Interviewer: The target is a bacterial DUF4387 domain-containing protein: MADKLVDLAKMLRSKNSGPFMITLDALFTLPETYFRVKTSGVINERTVRKLYNLGATEPISIVFFDNALGIKITFNRKVSSGTALDRDVYGAQQHAPLMDLLIP

The starting design is a 78-residue minibinder: SVSEEELYRIVGIIKMLFEELFEEYGVEDEEEILKAYKKLFDPEEVEEIFGNPEAESEELEEAAEEMAEELIEYLKNQ

Here is the predicted structure of the unmutated complex.
């Protein structure tokens, strides 16, 4: 049975990192939930690139913090903050594409 | 009481969530951060927030931010 990432994570947040970068954090409370998400392989560069319409050569950082039971994803924004394509000029809702990601 | 593994986990959470702050001030030595943590915070009170399934994510984030700032301030002045 698959579950949505938003229903598995204790915290799912986003913030701007400088003028052109986005950081996404997911935090879990139980090791079994965290490792289910990590070992599923669903959170990977290809998935993130597709969800956020990132260019093929744009760098994506995905770091799994096993001791914190957390995942940090960092990439450059495709468009500048405040453009027509940026529906969240303050970056507070940039984690929305991750919320419905299905974890087996 | 709170185990050493739980202390490492909570410190890890704080460091992950506020990684840029720790990097900005050059506070990256995990052992020094743990020593400061033990001096500054009651582990049972912190566990009531970080181990509490009813705590909201905003509550965790606020607590982690305050603790990160206190850790950095303490370690800067050593």
């Amino acid at each position: 049975m698959a579950d949505k990432l938003v229903d598995l994570a204790k915290m799912l947040r986003s913030k701007n990192s400088g003028p052109f970068m986005i950081t996404l954090d997911a935090l879990f409370t139980l090791p079994e939930t965290y490792f289910r998400v990590k070992t599923s392989g669903v959170i990977n560069e290809r998935t993130v690139r597709k969800l956020y319409n990132l260019g093929a050569t744009e760098p994506i950082s995905i770091v799994f913090f096993d001791n914190a039971l957390g995942i940090k994803i960092t990439f450059n924004r495709k468009v500048s903050s405040g453009t027509a394509l940026d529906r969240d000029v303050y970056g507070a809702q940039q984690h929305a594409p991750l919320m419905d990601l299905l974890i087996p | 009481s709170v185990s050493e593994e739980e202390l490492y986990r909570i410190v890890g959470i704080i460091k992950m969530l506020f990684e840029e702050l720790f990097e900005e001030y050059g506070v990256e030595d995990e052992e020094e951060i743990l020593k400061a943590y033990k001096k500054l915070f009651d582990p049972e009170e912190v566990e009531e927030i970080f181990g509490n399934p009813e705590a909201e994510s905003e509550e965790l984030e606020e607590a982690a931010e305050e603790m990160a700032e206190e850790l950095i301030e303490y370690l800067k002045n050593q």

Where do they meet?

Designer: Mostly on the target's strands, where hydrophobic Met11, Leu27 and Phe65 lie among charged Lys10, Arg13, Lys15, Asp25 and Lys72. The binder brings helix 1, helix 4 and the loop before helix 4. All structures and binding outcomes here are computed, not measured.

Interviewer: The first step is Met16His+Leu17Phe. Is it predicted to lose affinity against the parent, meaning the best design so far?

Designer: In helix 1, Met16 rests against target Asp25, Phe65 and Gly70, and Leu17 against target Met11, Arg13 and Asp25. They make backbone hydrogen bonds to target Lys72 and Arg13, respectively. Yes, predicted affinity falls sharply. No reliable binding arrangement emerges, perhaps because rigid rings fit poorly here.

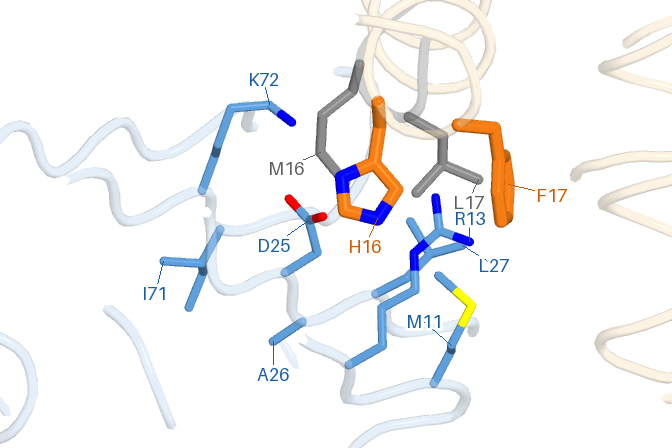
Met16His+Leu17Phe, with old side chains gray, new ones orange, and target residues including Met11, Arg13 and Asp25 blue. Only one of the repeated predictions is pictured each time, with dashes for its possible hydrogen bonds; some don't hold up in repeat predictions, and the text doesn't count them.

Interviewer: Does Glu20Asp strengthen or weaken the modelled complex?

Designer: Glu20, in helix 1, hydrogen-bonds to target Ser17. The mutation is predicted to do neither, so the parent stays. The shorter aspartate forms a salt bridge with target Lys15, apparently an even trade of polar contacts.

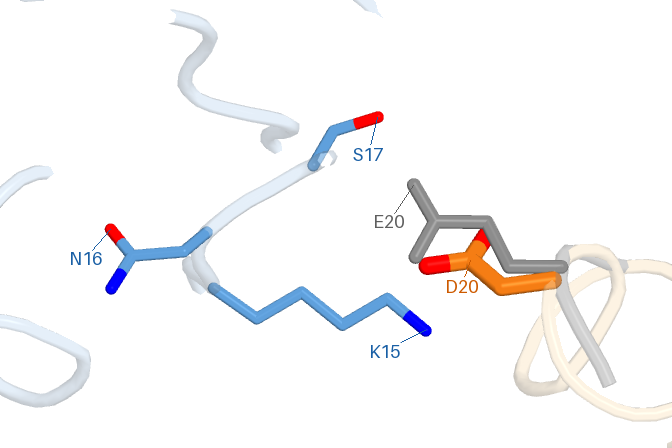
Glu20Asp beside target Lys15, Asn16 and Ser17.

Interviewer: Could you say whether Arg9Tyr+Met16Tyr is favourable?

Designer: Arg9, also in helix 1, lies against target Ala68 and Leu69, while Met16 covers the patch around target Phe65. No, the prediction is strongly unfavourable. The binder finds no convincing placement. Tyrosine may be too bulky at 16, but either mutation could be responsible.

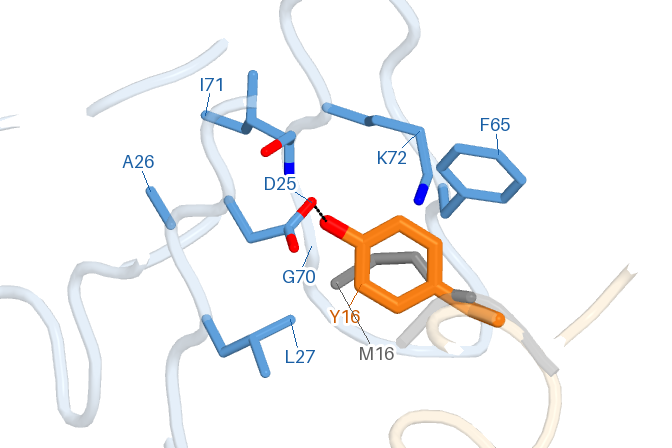
Met16Tyr with target Asp25, Leu27, Phe65 and Lys72.

Interviewer: Would one expect Glu19Leu+Ser57Ala to bind less well than the parent?

Designer: Glu19 in helix 1 touches target Lys72, and Ser57 in helix 4 touches target Met11. No, one would expect better binding, and this becomes the parent. Both contacts persist, and binder Met16 now also reaches target Ala68. Alanine plausibly suits the nonpolar methionine, and leucine the lysine's hydrocarbon stem, though their contributions can't be separated.

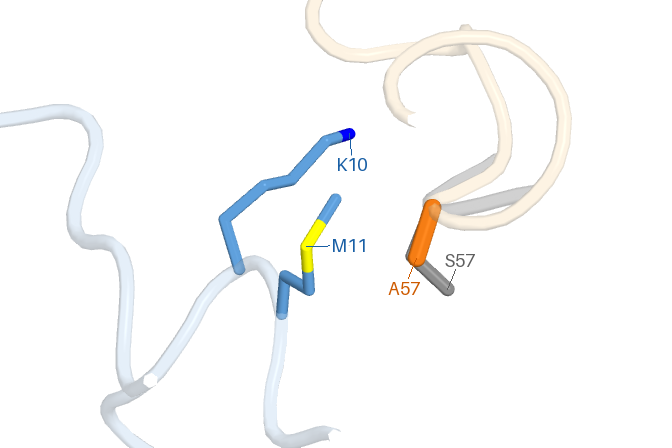
Ser57Ala beside target Lys10 and Met11.

Interviewer: Does Phe18Gly+Ala55Phe lose predicted affinity?

Designer: Phe18 in helix 1 grazes target Arg13 and Lys15, and Ala55 in the loop has a backbone hydrogen bond to target Lys10. Yes, predicted affinity is lost. Phe55 keeps that bond, Gly18 has no lasting contact, and binder Glu65 gains a salt bridge to target Lys15. Those contacts don't explain the loss; glycine may loosen the helix, or the ring may burden the loop.

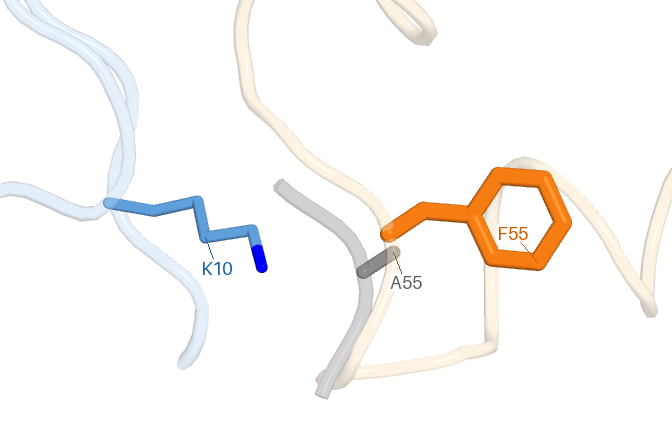
Ala55Phe beside target Lys10.

Interviewer: Does Gly12Trp+Met16His+Asn52Trp+Pro53Glu strengthen or weaken the modelled complex?

Designer: In helix 1, Gly12 skims target Ala68, which Met16 also contacts. In the loop, Asn52 brushes target Lys10 and Pro53 makes a backbone hydrogen bond to it. The set greatly weakens the predicted complex. There is no dependable structure to inspect. Crowding by tryptophan and the loss of methionine are both plausible causes.

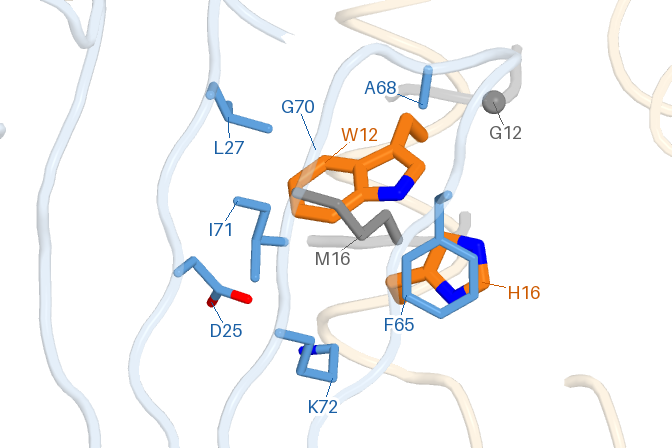
Met16His+Gly12Trp with target Leu27, Phe65 and Ala68.

Interviewer: Is Phe18Asn a favourable change?

Designer: Phe18 has only glancing contact with target Arg13 and Lys15. Yes, it is predicted to be favourable, and it is carried forward. Asn18 makes no persistent contact, and binder Leu17 loses a backbone hydrogen bond to target Lys15, so the contacts don't explain the gain. A small polar side chain may sit more comfortably near those charges than an underused aromatic ring.

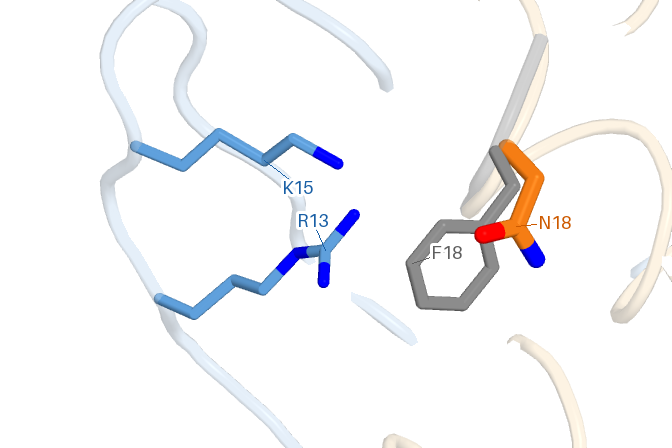
Phe18Asn near target Arg13 and Lys15.

Interviewer: Is Leu19Gln+Glu20Asp+Ala55Val+Glu56Pro predicted to bind less well than the parent?

Designer: Leu19 leans on target Lys72, Glu20 now just grazes target Ser17, and Ala55 bonds to target Lys10. Glu56, in the loop, has no regular partner. No, it is predicted to bind better, making this the parent. Gln19 and Val55 keep the existing contacts, Asp20 forms a salt bridge with target Lys15, Pro56 brushes target Lys10, and binder Arg9 picks up packing against target Ala68. Proline may steady the loop. Glu20Asp alone was neutral earlier, so the bridge can't simply take the credit.

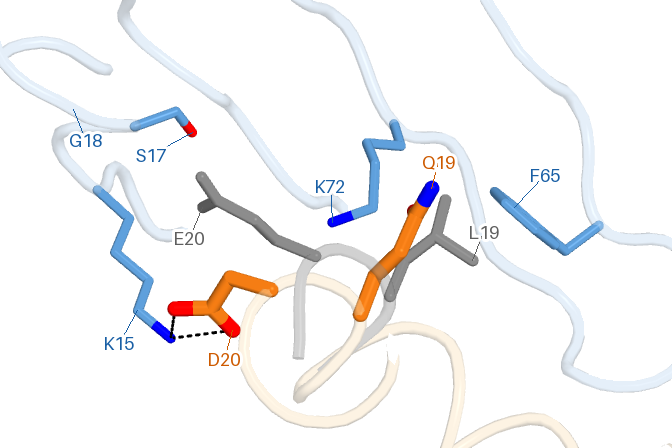
Glu20Asp+Leu19Gln with target Lys15, Ser17 and Lys72.

Interviewer: Does Leu60Met+Glu61Lys lose predicted affinity?

Designer: In helix 4, Leu60 lightly touches target Lys10, Met11 and Leu27. Glu61 lies against target Met11 and forms a salt bridge with target Arg13. Yes, the predicted loss is large. Met60 keeps the light contacts and Lys61 still meets target Met11, but the bridge disappears. Binder Leu17 also loses its packing against target Arg13, and binder Pro53 its bond to target Lys10. Placing a positive charge beside arginine is the likeliest cause, though it isn't isolated.

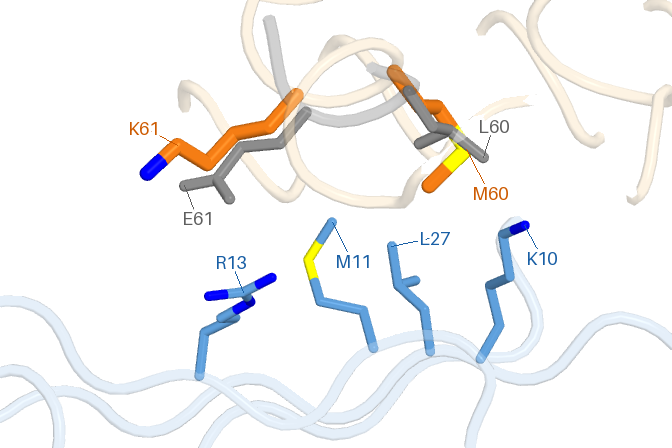
Glu61Lys+Leu60Met with target Lys10, Met11, Arg13 and Leu27.

Interviewer: Does Leu21Lys+Met67Ala strengthen or weaken the modelled complex?

Designer: Neither Leu21 in helix 1 nor Met67 in helix 4 consistently touches the target. The pair weakens it, according to the prediction. Their replacements also stay off the target, while binder Glu30 gains a hydrogen bond to target Asn67 and binder Leu60 settles against target Met11. The cost may lie within the binder's own fold.

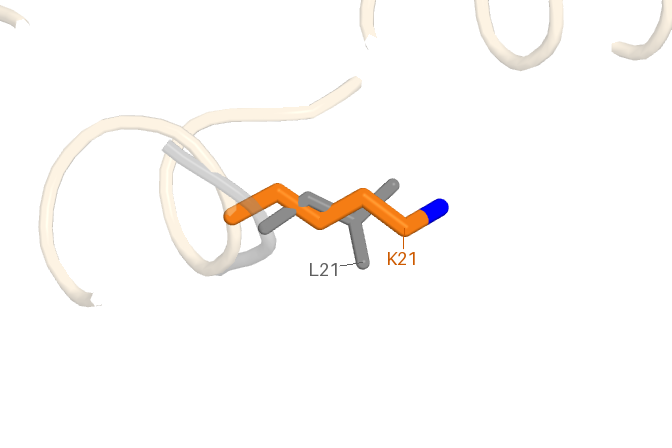
Leu21Lys, with no target residue close enough to draw.

Interviewer: Is Met67Ala favourable by itself?

Designer: Met67 has no regular target contact to give up. No, it is predicted to be unfavourable. Ala67 makes none either, and binder Leu60 again meets target Met11. This mutation is enough to do harm, possibly because shortening methionine removes packing that supports helix 4.

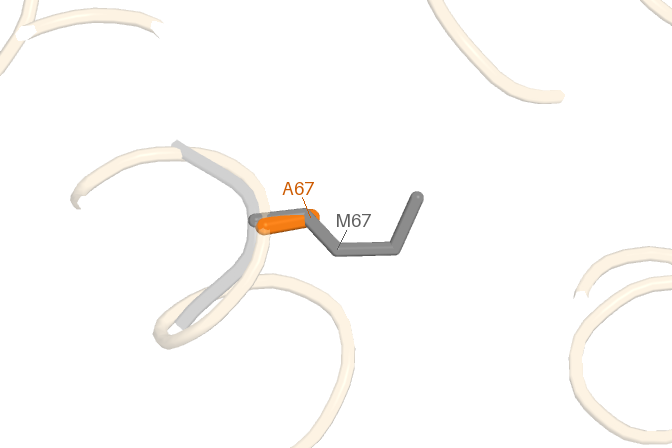
Met67Ala, with no target residue nearby.

Interviewer: Would one expect Leu21Lys+Glu32Lys to bind less well?

Designer: Leu21 and Glu32, the latter in helix 2, are both off the interface. No, comparable binding is expected, and the parent stays. Neither lysine engages the target. That further suggests Met67Ala drove the loss when paired with Leu21Lys.

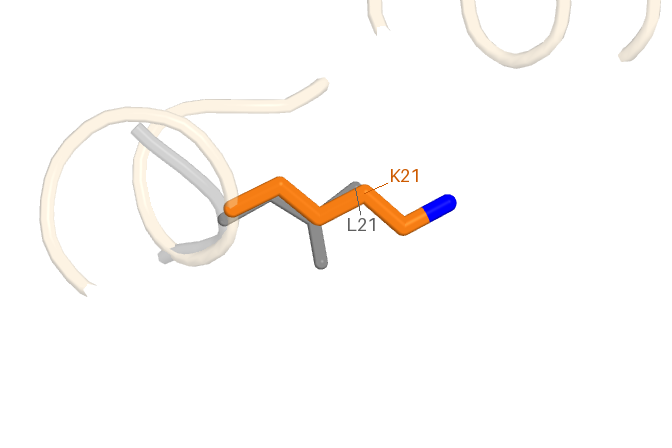
Leu21Lys, with no target residue in drawing range.

Interviewer: Does Glu32Lys+Tyr37Phe lose predicted affinity?

Designer: Both sit in helix 2 without lasting target contacts. No, predicted affinity is preserved, and the parent is unchanged. The new residues don't engage the target either, and phenylalanine probably retains whatever packing the tyrosine ring supplies.

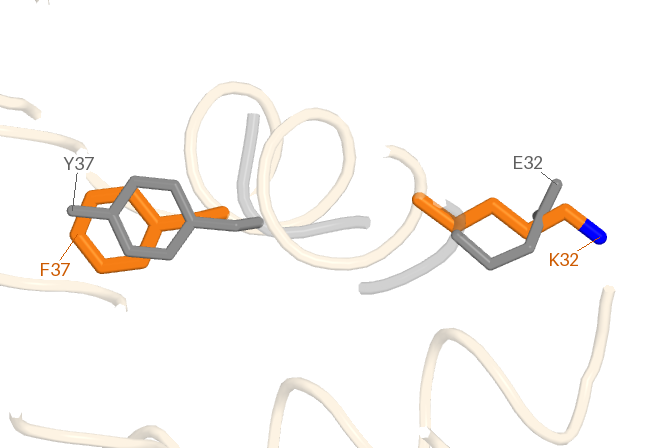
Glu32Lys+Tyr37Phe, with no target residue nearby.

Interviewer: Does Ile10Met+Val27Leu strengthen or weaken the modelled complex?

Designer: Ile10 in helix 1 and Val27 in a loop have no stable hold on the target. The pair weakens the predicted complex. Neither replacement gains a hold, but other binder contacts shift. Pro53 and Val55 lose their backbone hydrogen bonds to target Lys10, while Phe50 gains one. Arg9 trades packing against target Ala68 for a hydrogen bond to the backbone of target Asn67. Altered internal packing may displace the binding loop.

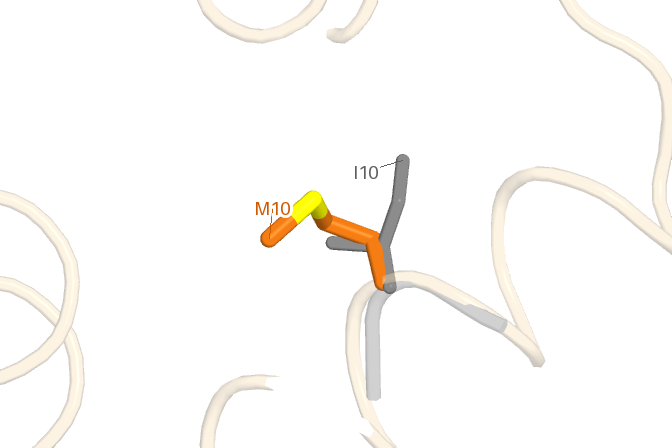
Ile10Met, with no target residue close enough to show.

Interviewer: Could you say whether Met16Leu+Pro43Ile+Val55Tyr+Pro56Ser is favourable?

Designer: Met16 covers target Asp25, Leu27, Phe65 and Gly70. Val55 bonds to target Lys10, Pro56 brushes it, and Pro43 in helix 3 is off the interface. No, the prediction is unfavourable. Those contacts survive, and Leu16 adds packing against target Lys72, but binder Leu17 loses touch with target Asp25. Branched leucine may nudge its neighbour, or the loop may suffer from gaining a ring and losing proline. The cause remains unresolved.

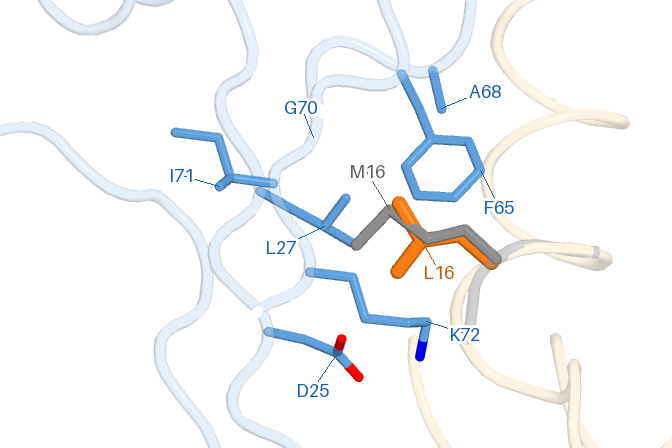
Met16Leu with target Asp25, Leu27, Phe65 and Lys72.

Interviewer: Is Met16Glu+Leu17His expected to bind less well than the parent?

Designer: Met16 covers that same patch, and Leu17 lies against target Met11, Arg13, Asp25 and Leu27. Yes, it is predicted to bind far less well. No trustworthy complex emerges. Burying polar groups against these hydrophobic residues is probably costly, and glutamate may also repel target Asp25.

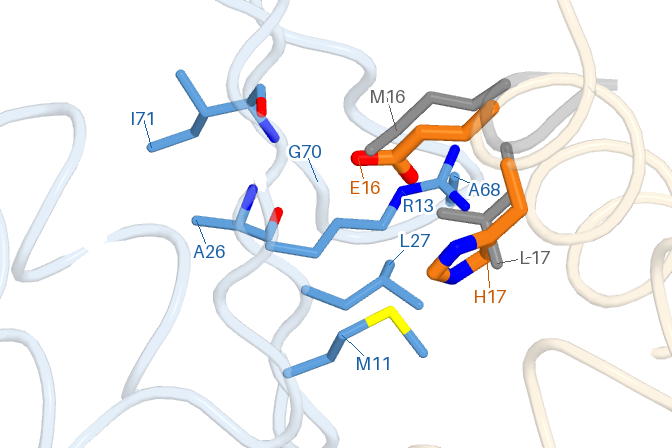
Met16Glu+Leu17His laid onto the parent's pose, with target Met11, Arg13 and Leu27.

Interviewer: Which design is best overall?

Designer: The one carrying Phe18Asn+Glu19Gln+Glu20Asp+Ala55Val+Glu56Pro+Ser57Ala relative to the start. It is predicted to bind far better, with a confidently modelled interface. Its sequence is: SVSEEELYRIVGIIKMLNQDLFEEYGVEDEEEILKAYKKLFDPEEVEEIFGNPEVPAEELEEAAEEMAEELIEYLKNQ

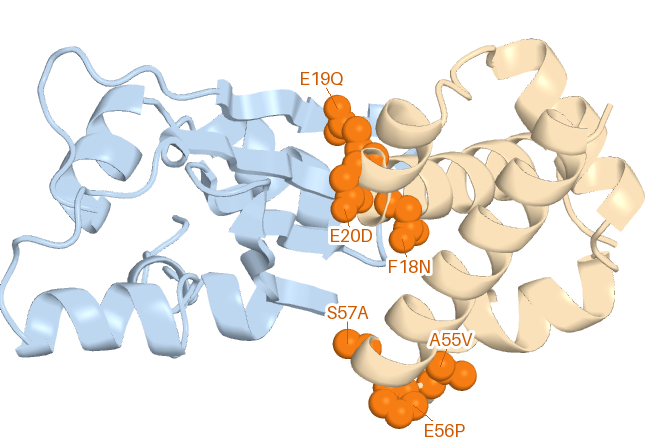
The final complex, with the target pale blue, the binder pale orange and side chains that differ from the start as orange spheres.

Interviewer: What does this target want from a binder?

Designer: The predictions favour a hydrophobic centre on helix 1: Ile13, Met16 and Leu17 over target Met11, Leu27, Phe65 and Ala68, flanked by Arg9 against target Ala68 and Leu69. Around it, the best design pairs Glu61 with target Arg13 and Asp20 with target Lys15, although aspartate alone brings no gain. Asparagine is favoured over phenylalanine at binder position 18. Gln19 against target Lys72, small Ala57 against target Met11, and Val55 and Pro56 in the loop are supported only in combinations. That loop holds target Lys10 through backbone hydrogen bonds at 53 and 55.

The predictions disfavour designs with rings or charge at binder positions 16 and 17, lysine at 61, or aromatics at 55, though each came with other mutations. They also favour keeping binder Met67 and the Ile10 and Val27 pair, which seem to matter without touching the target.